# Shaping a nanobody against a DUF3764 protein

The target is a DUF3764 domain-containing protein from Synechococcales: MLLTEVVTLSISNNWDEWVQIFDSKETSELHDRYAMQVLFRGVSPKDPKQVVVIIQAPEGATEQFLRDNREYVESNGAVMDSVNTSIWIG

The starting binder is this nanobody: QVQLVESGGGMVQPGGSLRLSCAASGFTLSISFNSWVRRAPGKGPEWVSTISPDGDQTNYADSVKGRFTISRDNAKNTLYLQMNSLKPEDTALYYCAAFFKKDLTFHWGQGTQVTVSS

Here is the predicted structure of the unmutated complex.
């Protein structure tokens, strides 16, 4: 019923700063508003500016989240031109 | 046991209106975020709308903004979707869903069919 999305992006800050905000109650509640459930978030051991997020959500939810919350996500380090999403079903 | 039962679907002409209901039993809807998701023929599930536990935050897919309104009656433990200005592309099976953080799962109903055709 839900899509699994593997999202990679570059960050302009560092992992410790980015993940603190990503794990925050504020960000979690924003995800909940779009029926998004984070399954995994991580950073590349070879490139500390490259992160991955694995999300389970209905189609269109993540896109709408990003459209509605672009300034929030960018202010917290996301380089939006770097976002790459692949979509999977089980 | 936890159950979600959708109703209110039907056939309607373009421009018409329908109100979908989702009656919950076995848990209280307002402890979680509640969503409507729809599945058109030959397509995957598409997110439509979400309402927050306290009811003060609602969010919509762009395709339905201004036409659909999500609401919840806590006394009746029932979620609603008011659908106005219906279009043929709104034809789908509409599901309500509640997210249980305790189990990290969405609980889904069986869906109610909405068909918009001239």
């Amino acid at each position: 019923m839900l899509l699994t999305e593997v999202v990679t992006l570059s960050i302009s800050n560092n992992w410790d700063e980015w993940v603190q905000i990503f794990d925050s109650k504020e960000t979690s509640e924003l995800h909940d508003r779009y029926a998004m459930q984070v399954l995994f978030r991580g950073v590349s051991p070879k490139d500390p500016k490259q992160v991955v997020v694995i999300i389970q959500a209905p189609e269109g939810a993540t896109e709408q989240f990003l459209r509605d919350n672009r300034e929030y996500v960018e202010s917290n380090g996301a380089v939006m031109d770097s976002v790459n999403t692949s979509i999977w079903i089980g | 046991q936890v159950q979600l039962v959708e109703s209110g679907g039907g056939m309607v002409q373009p421009g018409g209106s329908l109100r979908l209901s989702c009656a919950a039993s076995g848990f209280t809807l307002s402890i979680s975020f509640n969503s409507w998701v729809r599945r058109a023929p030959g397509k995957g599930p598409e997110w439509v709308s979400t309402i927050s536990p306290d009811g003060d935050q609602t969010n919509y897919a762009d395709s339905v903004k201004g036409r659909f309104t999500i609401s919840r009656d806590n006394a009746k433990n029932t979620l609603y979707l008011q659908m106005n200005s219906l279009k043929p592309e709104d034809t789908a099976l509409y599901y309500c869903a509640a997210f249980f953080k305790k189990d990290l799962t969405f609980h889904w109903g069986q869906g109610t069919q909405v068909t918009v055709s001239s």

The site combines helical target residues (D32, R33, Y34, Q64, R67, D68) with loop residues (M1, L2, A35, P58, E59) and Q37 on a strand. The nanobody meets them with its framework and its three variable loops, CDR1 to CDR3. Numbering runs sequentially along each chain, without an antibody scheme. All structures and outcomes here are computed predictions, not laboratory measurements.

## Trial 1: F to K at position 33

This replacement makes predicted binding far weaker. The binder's F33, in CDR1, lies against target D32 and R33, and the lysine variant has no reliable pose. A flexible, positive chain is probably a poor substitute for a flat ring beside arginine.

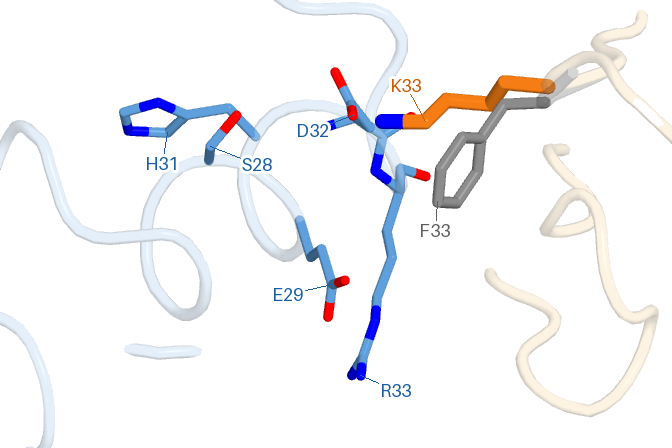
F to K at position 33, overlaid on the earlier pose, with the old side chain gray, the new one orange and target residues, including D32 and R33, blue. These views use one predicted model apiece and draw its polar contacts as dashes; the description keeps to bonds found in a majority of the models.

## Trial 2: N to L at position 59

The way I see it, leucine is a large loss for predicted binding. The binder's N59, in CDR2, touches target R33 and Y34 and hydrogen bonds to the latter. Leucine's side chain cannot make that bond, which may be why its pose is uncertain.

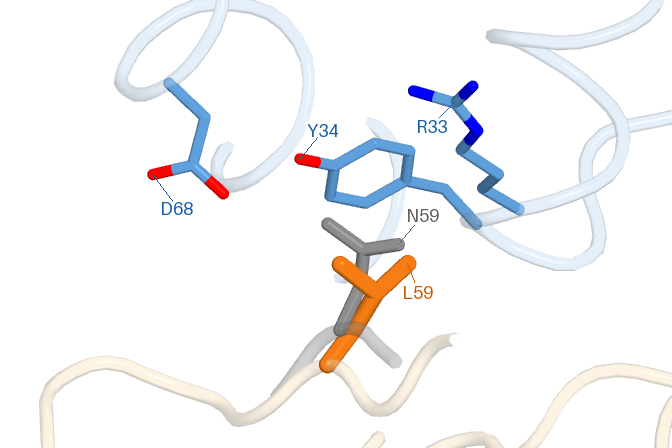
N to L at position 59, with target R33, Y34 and D68.

## Trial 3: T to F at position 50

The phenylalanine variant's predicted affinity sinks far below the best design so far, still the start. The binder's T50, in CDR2, rests against target R33 and hydrogen bonds to its backbone. A bulky ring may not fit, though no dependable pose confirms this.

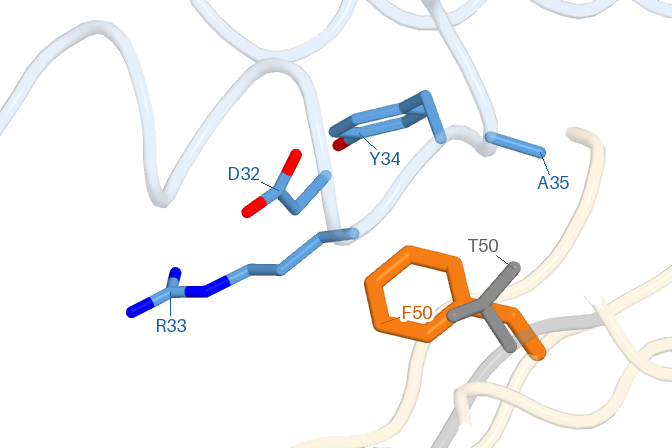
T to F at position 50, with target D32 through A35.

## Trial 4: T to D at position 50

Aspartate makes modelled binding much weaker, leaving the placement unresolved. An acid looks attractive near target R33, but threonine's hydrogen bond goes to the backbone, and burying a charge there is probably costly.

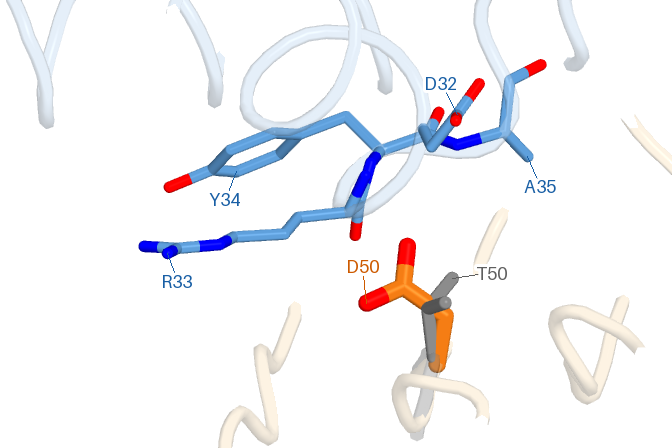
T to D at position 50, overlaid on the earlier pose beside target D32 through A35.

## Trial 5: N to I at position 59

I read isoleucine as a heavy loss for predicted binding. No trustworthy complex emerges. Like leucine, it roughly preserves size but removes the amide, suggesting that the polar contact with target Y34 matters.

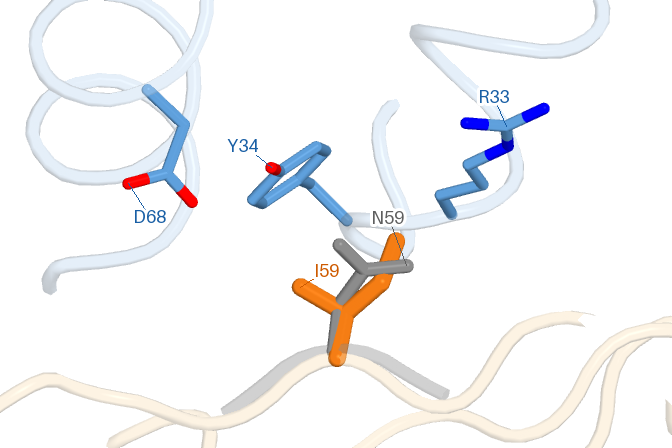
N to I at position 59, set on the earlier pose with target R33, Y34 and D68.

## Trial 6: F to Q at position 33

The glutamine variant's expected affinity falls far below the start's, and its pose is unclear. Glutamine is neutral, so charge alone cannot explain the trouble here. Losing the ring against target D32 and R33 is the likelier cause.

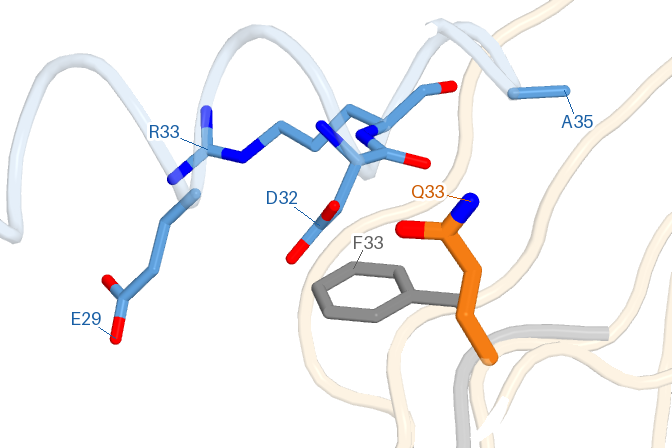
F to Q at position 33, overlaid on the earlier pose near target E29, D32 and R33.

## Trial 7: T to K at position 50

Lysine makes computed binding far weaker, with no settled pose. It presumably brings too much length and an unwelcome positive charge to the spot where threonine meets target R33.

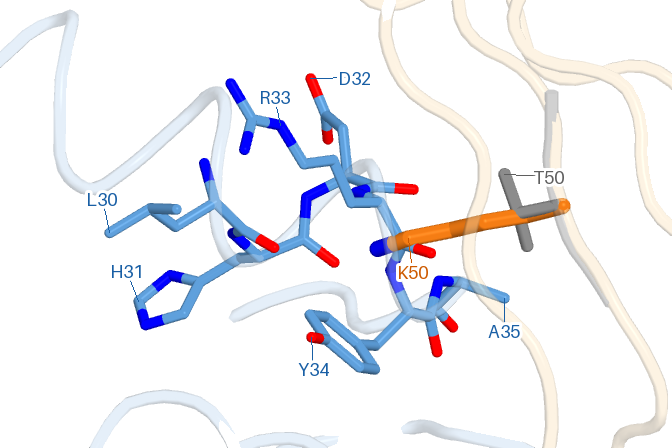
T to K at position 50, set on the earlier pose with target L30 through A35.

## Trial 8: T to E at position 50

To my eye, glutamate is a major loss for predicted binding. The binder cannot be placed reliably. Both charges now fare badly here, which suggests that fit against target R33 matters more than charge pairing.

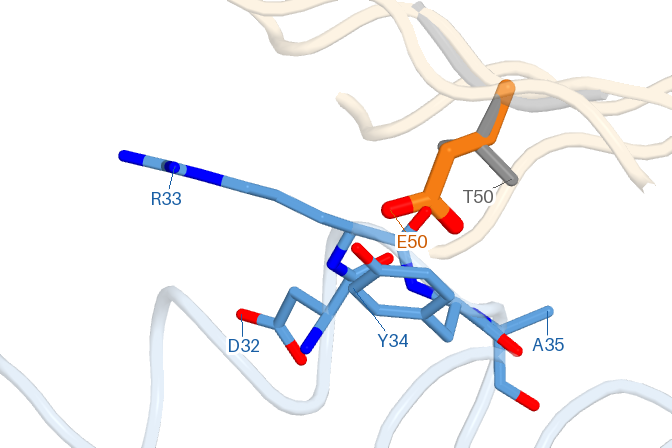
T to E at position 50, overlaid on the earlier pose with target D32 through A35.

## Trial 9: S to D at position 35

This variant's modelled affinity drops far below the start's. The binder's S35, in CDR1, only grazes target A35. Aspartate yields no convincing pose, perhaps because a larger, charged group finds no partner in alanine's methyl.

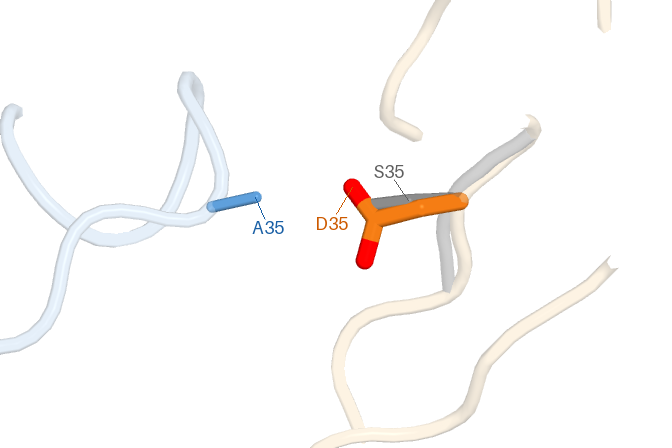
S to D at position 35, set on the earlier pose beside target A35.

## Trial 10: T to Y at position 50

Tyrosine makes predicted binding much weaker and the pose doubtful. It has a hydroxyl like threonine, but at the end of a large ring, probably too far out to reproduce the bond to target R33.

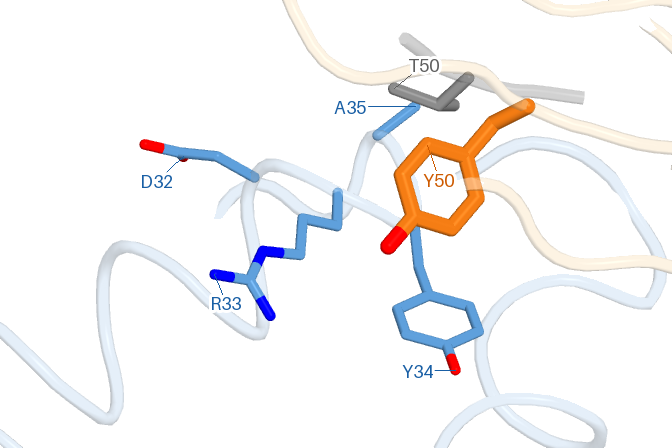
T to Y at position 50, with target D32 through A35.

## Trial 11: F to L at position 106

As I see it, leucine is a loss for modelled binding. The binder's F106, in CDR3, spans target L2 and A35, whereas leucine reaches only L2. Being hydrophobic seems insufficient without the ring's reach.

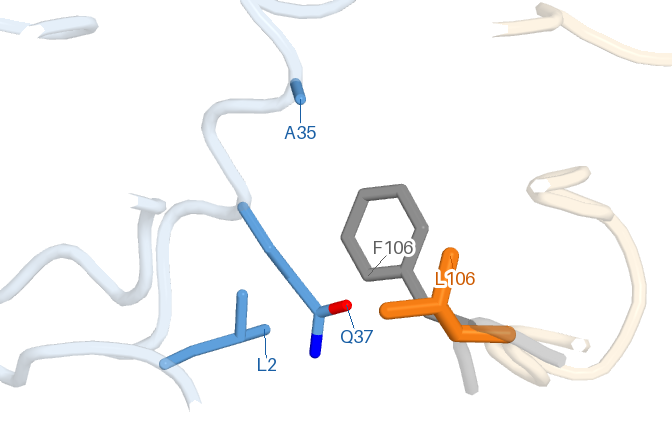
F to L at position 106, with target L2, A35 and Q37.

## Trial 12: T to Q at position 50

The glutamine variant's computed affinity lands far below the start's, without a credible pose. Glutamine is neutral and can hydrogen bond, so its length may be what suits the space beside target R33 so poorly.

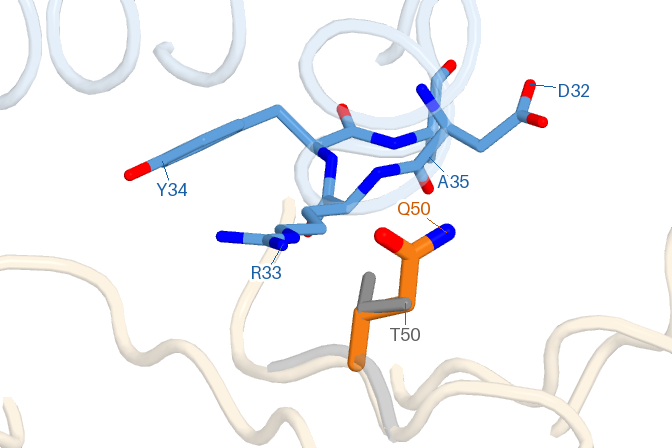
T to Q at position 50, overlaid on the earlier pose near target D32 through A35.

## Trial 13: K to I at position 101

Isoleucine makes expected binding far weaker. The binder's K101, in CDR3, forms a salt bridge with target D32. A hydrocarbon side chain cannot replace that pairing, a plausible reason why no firm pose emerges.

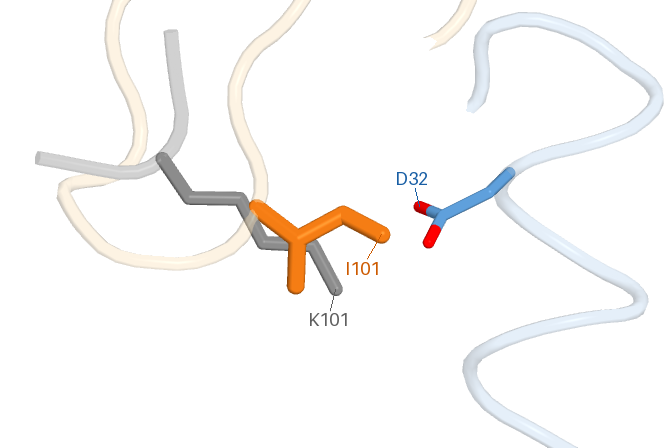
K to I at position 101, set on the earlier pose beside target D32.

## Trial 14: T to A at position 50

I count alanine as a large loss for predicted binding, again with uncertain placement. Crowding cannot explain so small a residue faring badly. Threonine probably supplies both a useful shape and a hydroxyl against target R33.

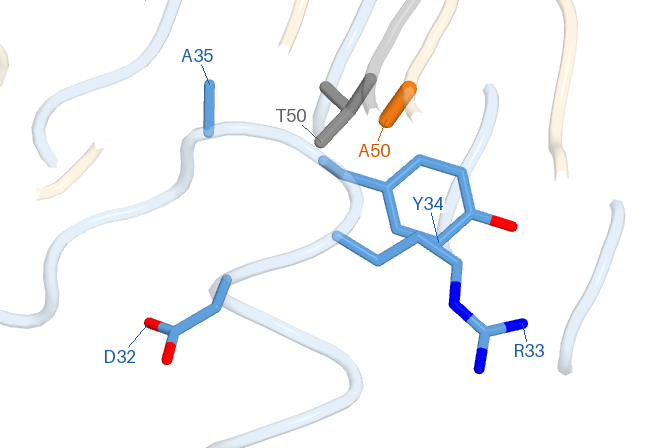
T to A at position 50, with target D32 through A35.

## Trial 15: Q to Y at position 57

This variant's predicted affinity sinks below the start's. Tyrosine in CDR2 leans on target R33 as glutamine does, but the binder's N59 loses its packing and hydrogen bond with target Y34, bonding to the R33 backbone instead. That neighbouring change may account for the cost.

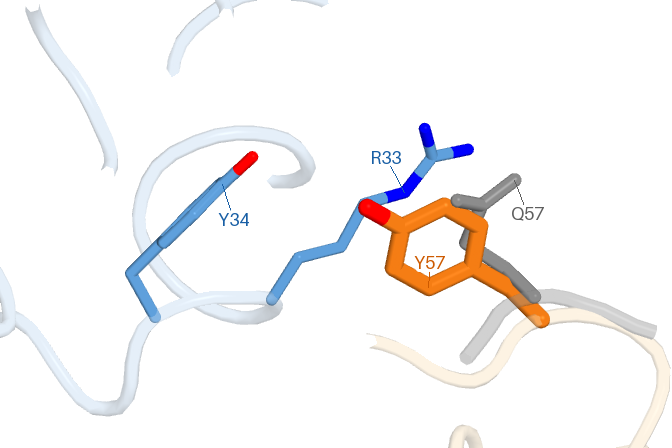
Q to Y at position 57, with target R33 and Y34.

## Trial 16: F to Y at position 33

Tyrosine makes predicted binding stronger, and this becomes the best design so far. It keeps a ring against target D32 and R33, which lysine and glutamine cannot offer. Its hydroxyl may suit these polar surroundings, but the unchanged contacts do not explain the gain.

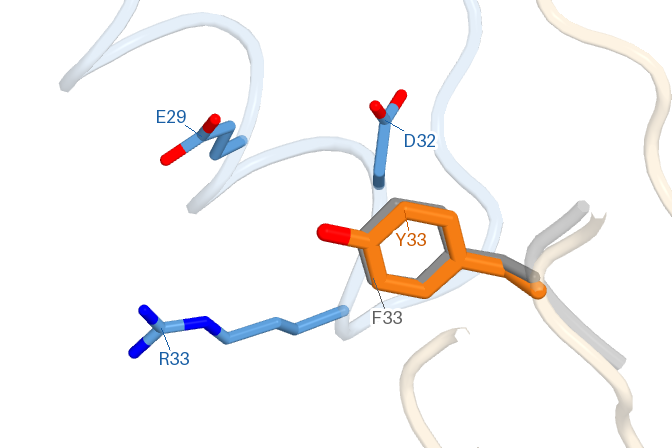
F to Y at position 33, with target E29, D32 and R33.

## Trial 17: L to N at position 104

The way I see it, asparagine is a gain for predicted binding over the Y33 design, and both replacements carry forward. Old and new CDR3 residues alike make a backbone hydrogen bond to target Q37. The contacts offer no explanation, though a polar side chain may be more comfortable where leucine has no target surface to cover.

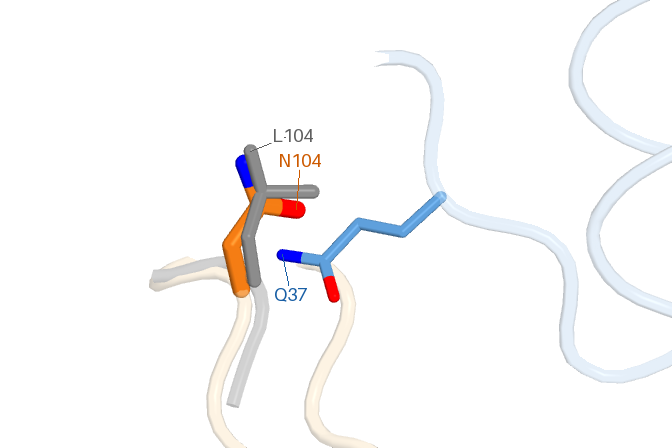
L to N at position 104, with target Q37.

## Trial 18: N to K at position 104

The lysine variant's predicted affinity rises above the best design so far, so K104 is kept alongside Y33. It loses the backbone hydrogen bond and merely brushes target Q37, while the binder's P45 picks up contact with target L3. A small shift in seating could be responsible, but the local contacts do not account for the gain.

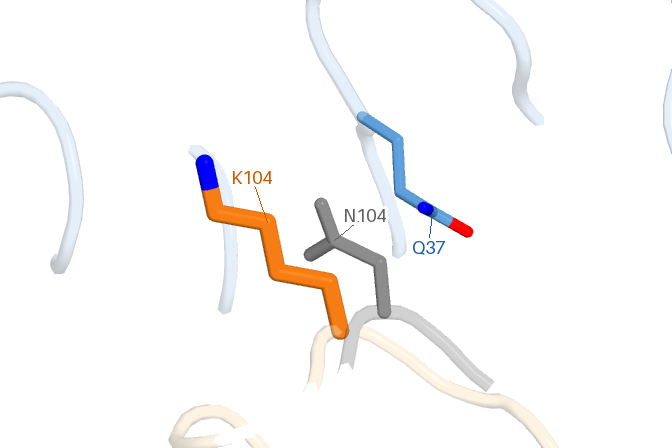
N to K at position 104, with target Q37.

## The final design

The best design overall is: QVQLVESGGGMVQPGGSLRLSCAASGFTLSISYNSWVRRAPGKGPEWVSTISPDGDQTNYADSVKGRFTISRDNAKNTLYLQMNSLKPEDTALYYCAAFFKKDKTFHWGQGTQVTVSS

It carries F to Y at position 33 and L to K at position 104. Its predicted binding is far stronger than the start's, and its interface is modelled with confidence.

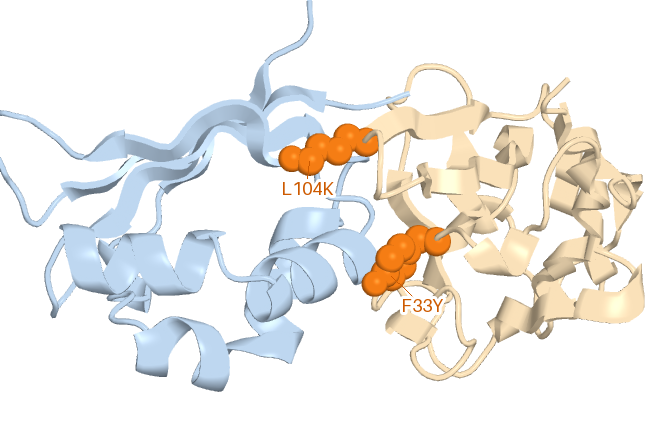
The final complex, with the target pale blue, the binder pale orange and the changed side chains, Y33 and K104, as orange spheres.

## What this target wants

Around target D32, R33 and Y34, the predictions favor closely matched chemistry. The binder does best with an aromatic ring at 33, preferably tyrosine, and with threonine at 50. T50 still sits against target R33 in the final model, although without its original hydrogen bond, so shape may be much of its value. Binder Q57 and N59 supply amides that hydrogen bond to target R33 and Y34, respectively, while binder K101 pairs with target D32 and bonds to S28.

Elsewhere, the predictions favor phenylalanine at binder position 106, covering target L2, A35 and Q37. At 104 they prefer a polar residue, with lysine ahead of asparagine and both ahead of leucine.

The framework also carries much of the modelled interface, though no trial varies it. Binder V37, P45, W47, Y95 and W108 cover the patches around target M1 and P58, and binder D62 and K65 form salt bridges with target R67 and D68.

The predictions argue against losing the rings at 33 and 106, putting aliphatic residues at 59 or 101, and introducing aspartate at 35 or tyrosine at 57. At position 50, they disfavor every alternative tried, whether smaller, larger or charged.